# Side-chain preferences of a nanobody at a plant epimerase/dehydratase surface

## The binding surface

The binder covers one face of a helix, a neighbouring strand and the adjoining loops of its target, an NAD-dependent epimerase/dehydratase domain-containing protein from flowering plants (Mesangiospermae). The binder is a 125-residue nanobody with three variable loops, CDR1, CDR2 and CDR3.

Target sequence: MSKVCVTGAAGYIASWLVKKLLERGCTVHGTLRNLGDEKKAGLLRGLPGAAERLVLFEADIYDAASFEPAIQGCEFVFLVATPLQHNSGSSKVTTH

Starting nanobody sequence: QVQLQESGGGLVQPGGSLRLSCAASGLTFSSQVMGWFRQAPGKEREFVAMIFWSVGIADYADSVKGRFTISRDNGKNTVYLQMDSLKPEDTAVYYCAATGGAISGDFGPESFASWGQGTQVTVSS

Predicted structure:
């Protein structure tokens, strides 16, 4: 098991999953809506193992093509919704 | 469609052990997480344990950490709950569940699309 993608990586469940995957020695591709959000990106990059094995990508849930760079080469993709956006409706990028 | 069937419930003395099984059929790519919930009479259904099917990463309710272990066998499409050091407070109907879409920000019962019929676990002298 070498590469795994986690969407919405700064969310509560997603960041916990990223941490667990890094602990297992996986390479993790994490997506964020905005890589410039230093709080979210900094929290993820501070996880044990992140310096070596976490790669962050910018992706927009309203643009499915934006996820392609993060997904490439990954054995598994975990689609994690953001629960704080109840008025945003369902994500269109959830897997089939 | 995802179908889940629990087995392995029964009557056990305090300090004893049981192993629950959940046989699954029709799992899809959307069935990313499987879990166990329990419901005692007059109480709300509560989270017990969950496992990410593809990678085997698990989490537990604080009340069962160190005593219960969730595992899976991908070749048999089966999830297990090993319950050790059982207490009377563990008495409940135990339900197997599976997600059906994107994982929500919590693991409440509303996050799971498919449910088994339940198996009774009774811990009593």

Numbering runs sequentially along each chain and follows no antibody scheme. All structures and all effects of sequence changes are inferred by computation, not measured.

At the start, the binder's CDR2 lies against the target's helix at Trp16, Leu17, Lys20, Leu21 and Arg24, and against its strand at Phe76 and Phe78. CDR3 forms backbone hydrogen bonds with target Leu79 and Ala81, while binder Gln32 in CDR1 bonds to the backbone of target Leu79. Each design edits the template, meaning the best nanobody so far.

## CDR3 and the edge of CDR1

For p.Gly105Gln, in CDR3, the computed result is tighter binding to the target. The binder's glycine only grazes target Ile13. Glutamine packs against target Gly11 and Val80 and hydrogen-bonds to the backbone of target Gly8, Tyr12, Ile13, Ala14 and Ala81. Its amide can both donate and accept hydrogen bonds, which probably suits the exposed backbone where the target's loop enters the helix. This design becomes the template.

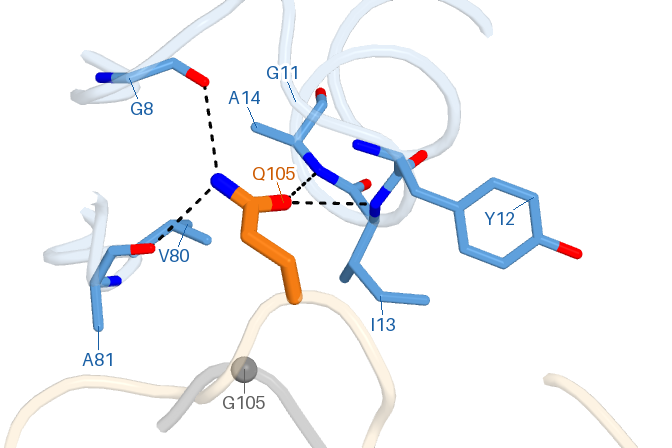
Binder edit p.Gly105Gln, with the old side chain gray, the new one orange, and target Gly8, Gly11, Tyr12, Ile13, Ala14, Val80 and Ala81 blue. Each close-up shows one of several predicted models, with close polar atoms joined by dashes; the discussion ignores those that don't recur across predictions.

The p.Phe29Arg variant, modelled in complex with the target, seems no different as a binder. This CDR1 phenylalanine touches target His96 in the starting design but has no lasting contact in the template, and arginine finds none either. The template keeps Phe29.

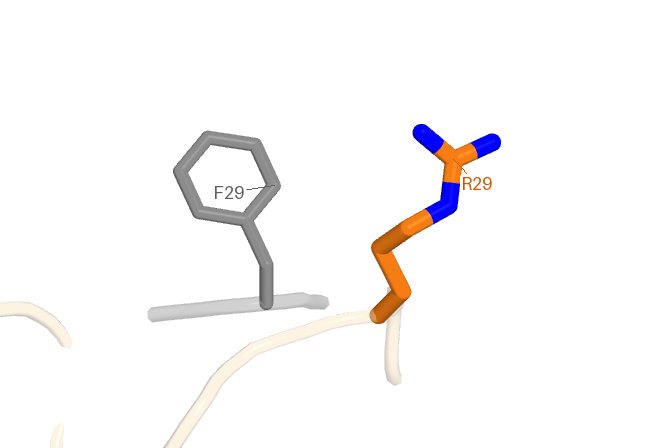
Binder edit p.Phe29Arg, with the old binder superposed on the new pose and no target residue near enough to draw.

Given p.Gln105Met, predicted binding drops sharply. The model no longer places the binder with confidence, so new contacts cannot be assigned. Methionine is about as long as glutamine but lacks the amide that bonds to the target's backbone, suggesting that filling the space is not enough. Gln105 stays.

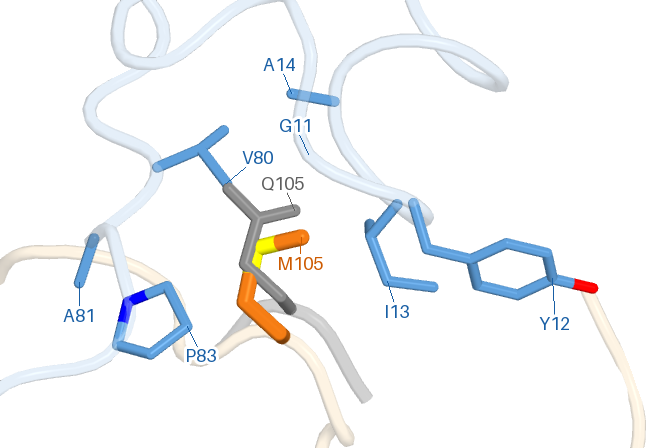
Binder edit p.Gln105Met beside target Gly11 to Ala14, Val80, Ala81 and Pro83.

## CDR2 and CDR3 around the target helix

For p.Asp59Tyr, in CDR2, computed binding is essentially unaltered. Both side chains rest on target Trp16, and tyrosine adds a hydrogen bond to target Tyr12. Binder Phe107 also gains contact with that tyrosine, while binder Met50 trades target Trp16 for Ile13. These rearrangements bring no evident net benefit, and the edit is not kept.

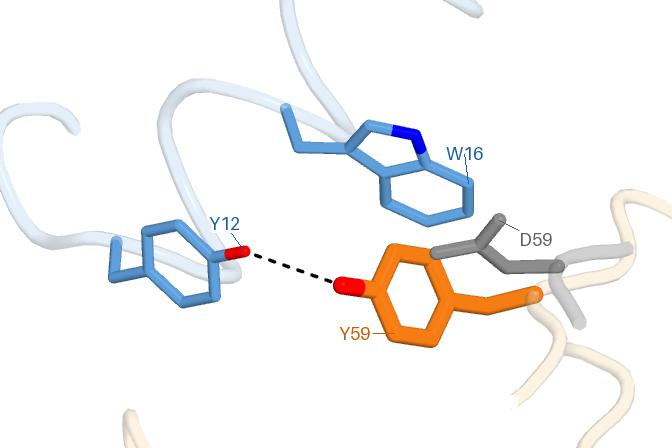
Binder edit p.Asp59Tyr with target Tyr12 and Trp16.

The modelled p.Ile57Asp variant appears to be a far weaker binder. In the template, this CDR2 isoleucine lies across target Trp16, Leu17, Lys20, Leu21 and Arg24, whereas the variant has no reliable placement. Aspartate might seem a natural partner for the lysine and arginine, but it probably cannot replace nonpolar packing against their long carbon chains and hydrophobic neighbours. Ile57 stays.

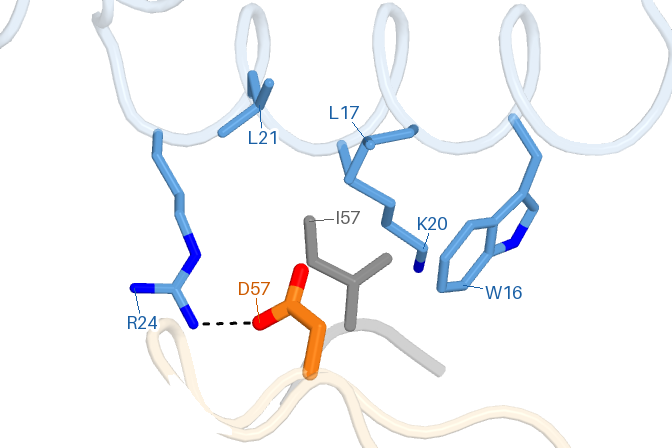
Binder edit p.Ile57Asp with target Trp16, Leu17, Lys20, Leu21 and Arg24.

With p.Phe29Leu, p.Ile103Val and p.Gln105Phe together, predicted binding falls steeply, and the binder's position becomes uncertain. In the template, binder Phe29 makes no persistent contact, while Ile103 packs on target Val80 and pairs its backbone with target Leu79 and Ala81. Replacing the amide of binder Gln105 with a bulky ring is a plausible cause, given the methionine result, but the edits are not separated. None is kept.

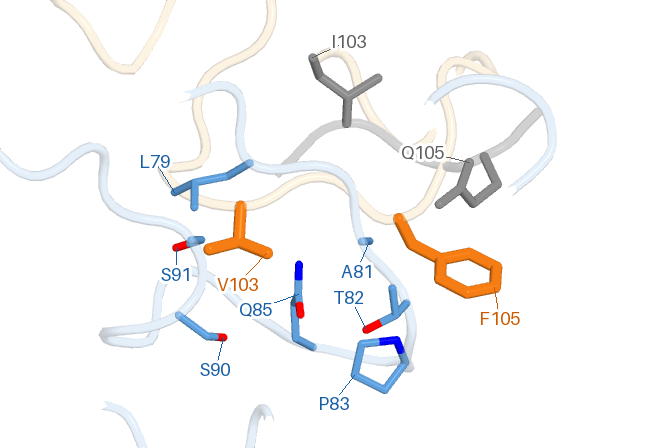
Binder edits p.Gln105Phe and p.Ile103Val, superposed on the earlier design's pose, near target Leu79, Ala81, Thr82, Pro83 and Gln85.

For p.Phe107Tyr, in CDR3, the computation gives about the same binding. Phenylalanine packs against target Ile13, and tyrosine preserves this contact while also reaching target Tyr12. The added hydroxyl seems tolerated but unrewarded, and the template is unchanged.

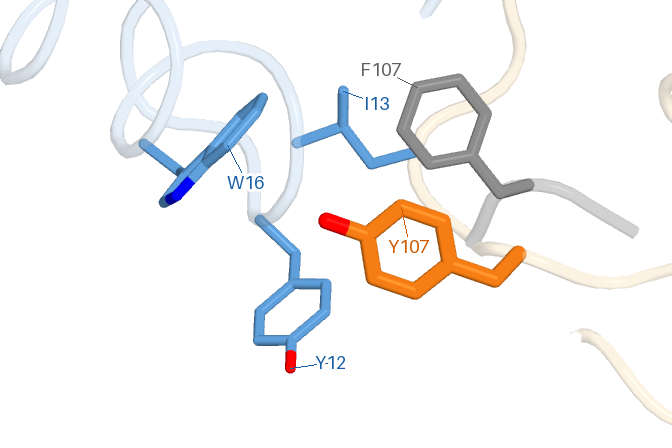
Binder edit p.Phe107Tyr with target Tyr12, Ile13 and Trp16.

The p.Ile57Met variant is modelled as a much weaker binder. Isoleucine's packing along the target helix gives way to a complex that cannot be confidently positioned. Since methionine is also hydrophobic, charge alone is unlikely to explain this position's sensitivity. Both replacements lack isoleucine's compact, branched shape, which may be what fits between target Trp16 and Arg24. Ile57 is again retained.

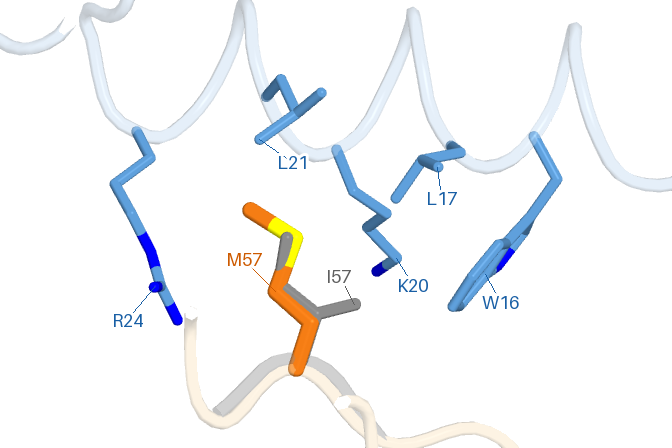
Binder edit p.Ile57Met with target Trp16, Leu17, Lys20, Leu21 and Arg24.

Given p.Phe107Leu, predicted binding rises. Leucine packs on target Ile13 just as phenylalanine does. Elsewhere, binder Val55 picks up target Leu21, and binder Gln105 loses its hydrogen bond to target Ala81. These contacts do not clearly explain the gain, although a smaller aliphatic side chain may settle against the helix more easily than either aromatic ring. This design becomes the template.

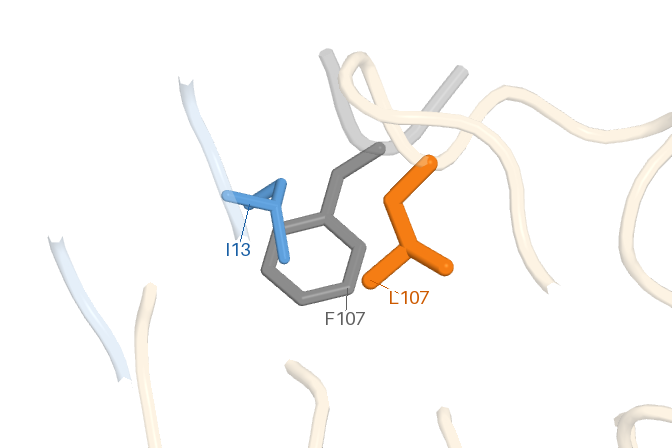
Binder edit p.Phe107Leu with target Ile13.

For p.Phe52Leu, in CDR2, computed binding is far weaker. Phenylalanine spans target Trp16, Leu17 and Phe78, whereas leucine keeps the latter two and loses the tryptophan. The broad ring is probably needed to bridge the target's helix and strand, so the substitution favored at binder position 107 does not transfer here. Phe52 stays.

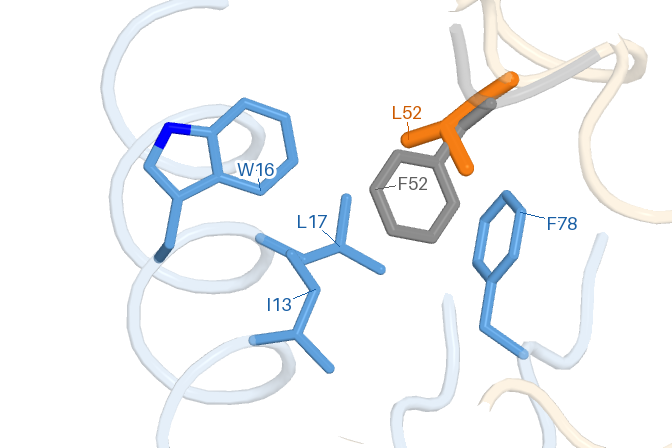
Binder edit p.Phe52Leu with target Ile13, Trp16, Leu17 and Phe78.

## CDR3 along the target loops

The variant combining p.Gly56Ser, p.Ser104Thr and p.Ala113Pro seems, in the model, a weaker binder. Binder position 56, in CDR2, only brushes target Arg24 before and after. In CDR3, position 113 makes no stable contact, and Thr104 retains serine's faint contacts with target Ile13 and Val80 but not those with Ala81 and Leu84. The binder shifts, and its Ala102 leaves target Leu79. Altered loop shape could be responsible, though no single edit can be blamed. None is carried forward.

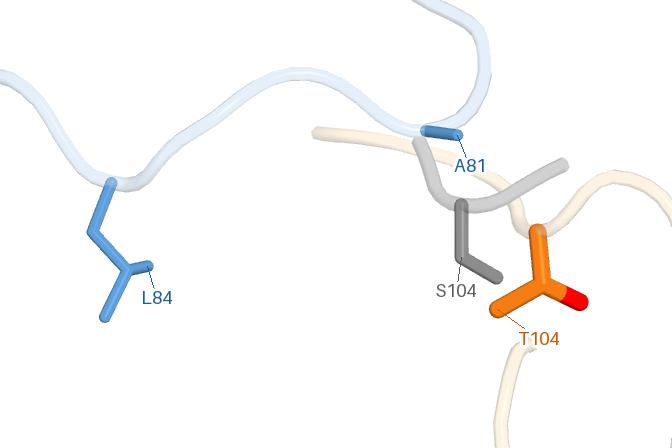
Binder edit p.Ser104Thr with target Ala81 and Leu84.

Given p.Ala102Pro, p.Ser104Asn and p.Gln105Gly, predicted binding drops markedly. Binder Pro102 still rests on target Leu79, and Asn104, like serine, makes only glancing contact. Gly105 keeps a backbone hydrogen bond with target Ile13 but loses all of glutamine's side-chain bonding and packing, and the binder moves. The template is unchanged.

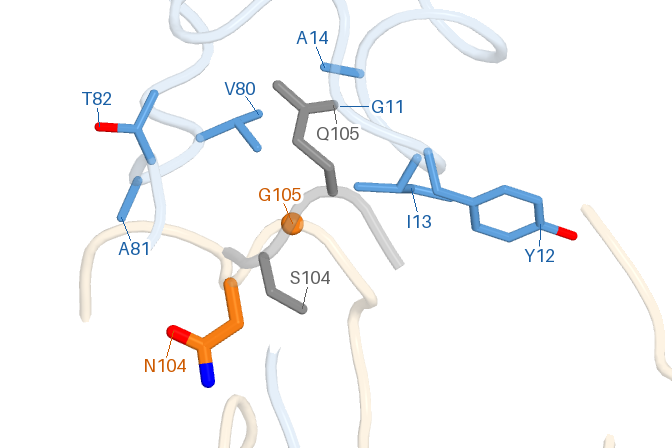
Binder edits p.Gln105Gly and p.Ser104Asn with target Gly11 to Ala14 and Val80 to Thr82.

For p.Gln105Gly alone, the computed result is much weaker binding. The binder again shifts, and glutamine's network shrinks to the backbone bond with target Ile13. This edit is therefore enough to produce a large loss, leaving the effects of the preceding proline and asparagine unresolved. Gln105 stays.

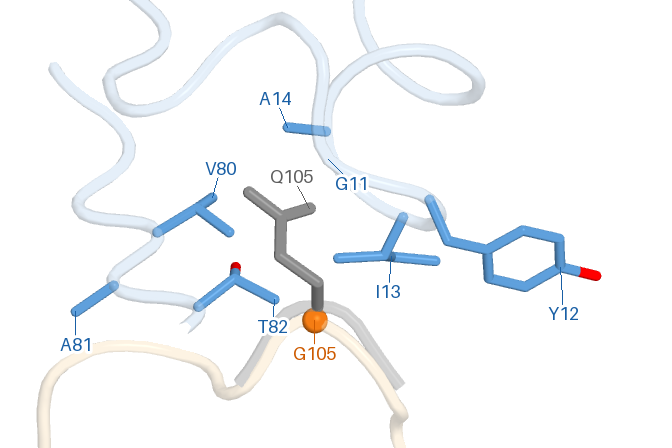
Binder edit p.Gln105Gly with target Gly11 to Ala14 and Val80 to Thr82.

The variant with p.Ala102Ile, p.Gln105Gly and p.Leu107Phe is modelled as a far weaker binder. In a displaced pose, binder Ile102 extends alanine's contact with target Leu79 to Val80 and Ala81, and Phe107 meets target Ile13 as leucine does. Binder Gly105 merely skims target Tyr12 and Ile13. The extra packing apparently cannot compensate for undoing two earlier gains, and the edits are dropped.

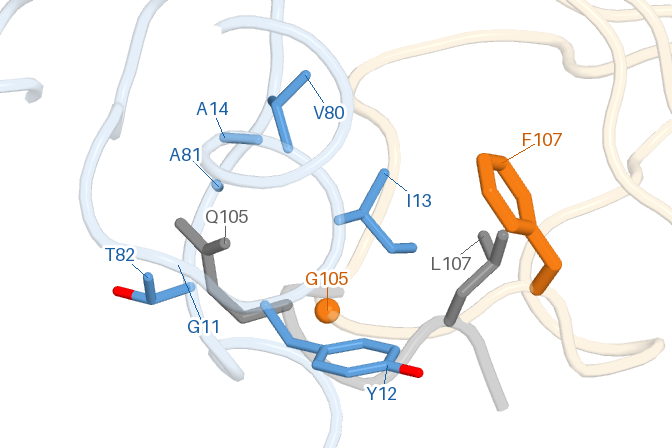
Binder edits p.Gln105Gly and p.Leu107Phe with target Gly11 to Ala14 and Val80 to Thr82.

With p.Ala102Leu, p.Ile103Leu and p.Ser104Arg, predicted binding rises. Binder Leu102 reaches target Ala81 as well as Leu79. Binder Leu103 preserves isoleucine's packing on target Val80 and its backbone pairing with Leu79 and Ala81. Binder Arg104 only grazes target Ile13, losing serine's other light contacts. The pose shifts, and binder Gln105 regains its bond to target Ala81. Fuller nonpolar coverage of the target loop may help, but the gain belongs to the edits as a group. This design becomes the template.

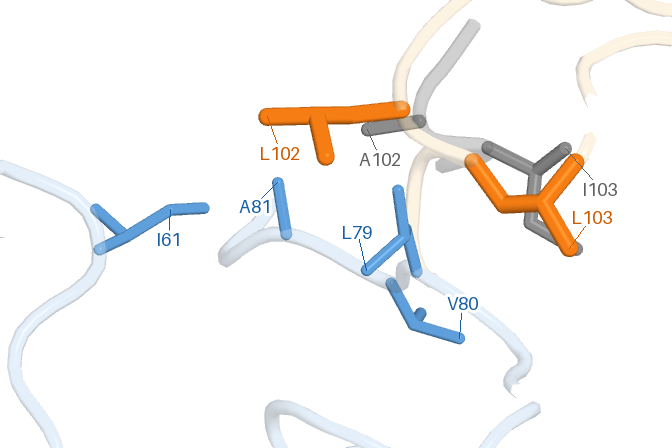
Binder edits p.Ile103Leu and p.Ala102Leu with target Ile61, Leu79, Val80 and Ala81, the old binder superposed on the new pose.

For p.Leu102Ile, computed binding stays roughly level. Isoleucine keeps target Leu79 but loses Ala81. In CDR1, binder Ser31 gains contact with target Phe78, while binder Gln32 loses both that contact and its hydrogen bond to target Leu79. Either branched side chain seems acceptable here, and the template keeps leucine.

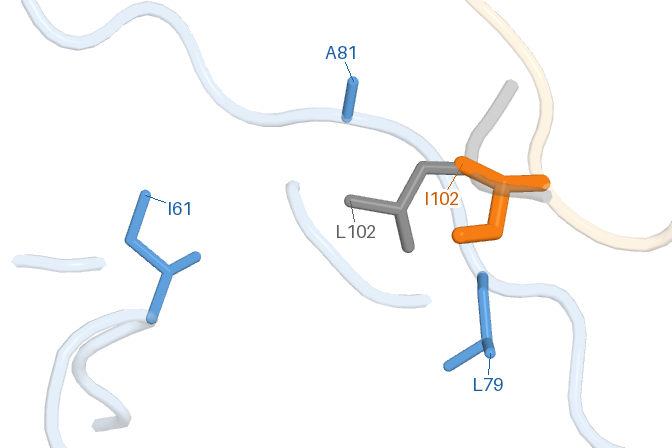
Binder edit p.Leu102Ile with target Ile61, Leu79 and Ala81.

## The interface as a whole

The best design carries p.Ala102Leu, p.Ile103Leu, p.Ser104Arg, p.Gly105Gln and p.Phe107Leu, all in CDR3. It is predicted to bind far better than the starting nanobody, with moderate confidence in the modelled interface.

Final nanobody sequence: QVQLQESGGGLVQPGGSLRLSCAASGLTFSSQVMGWFRQAPGKEREFVAMIFWSVGIADYADSVKGRFTISRDNGKNTVYLQMDSLKPEDTAVYYCAATGGLLRQDLGPESFASWGQGTQVTVSS

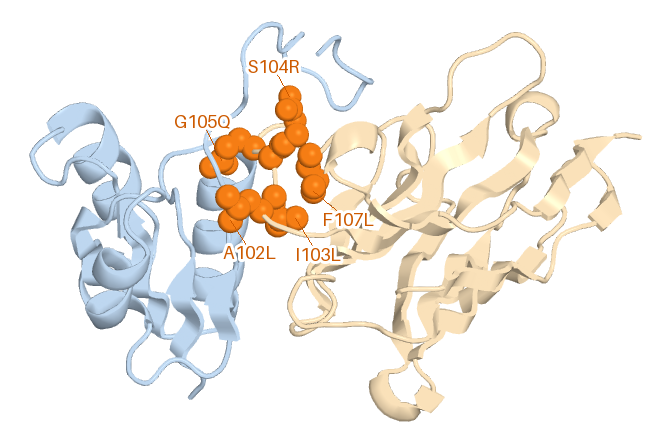
The final complex, with the target pale blue, the binder pale orange and the side chains that differ from the start shown as orange spheres.

The predictions favor a polar anchor set among well-fitted hydrophobic side chains. The anchor is binder Gln105, whose amide engages the target's backbone at Gly8, Tyr12 to Ala14, and Ala81. In CDR2, they favor aromatic Phe52 across target Trp16, Leu17 and Phe78, and branched Ile57 along the helix. Binder Gln32, Met50, Ser54 and Val55 also make contacts, but their preferences are untested.

In CDR3, leucine is preferred to an aromatic ring at binder position 107, against target Ile13. Leucine or isoleucine at 102 suits target Leu79, alongside Leu103, whose backbone pairs with the same target loop. Arg104 accompanies these residues without evidence of a benefit of its own.

The predictions argue against removing the amide at binder position 105, shrinking Phe52 to leucine, or replacing Ile57 with a charged or flexible, unbranched side chain. They show no advantage in adding tyrosine at binder position 59 or 107 to reach target Tyr12.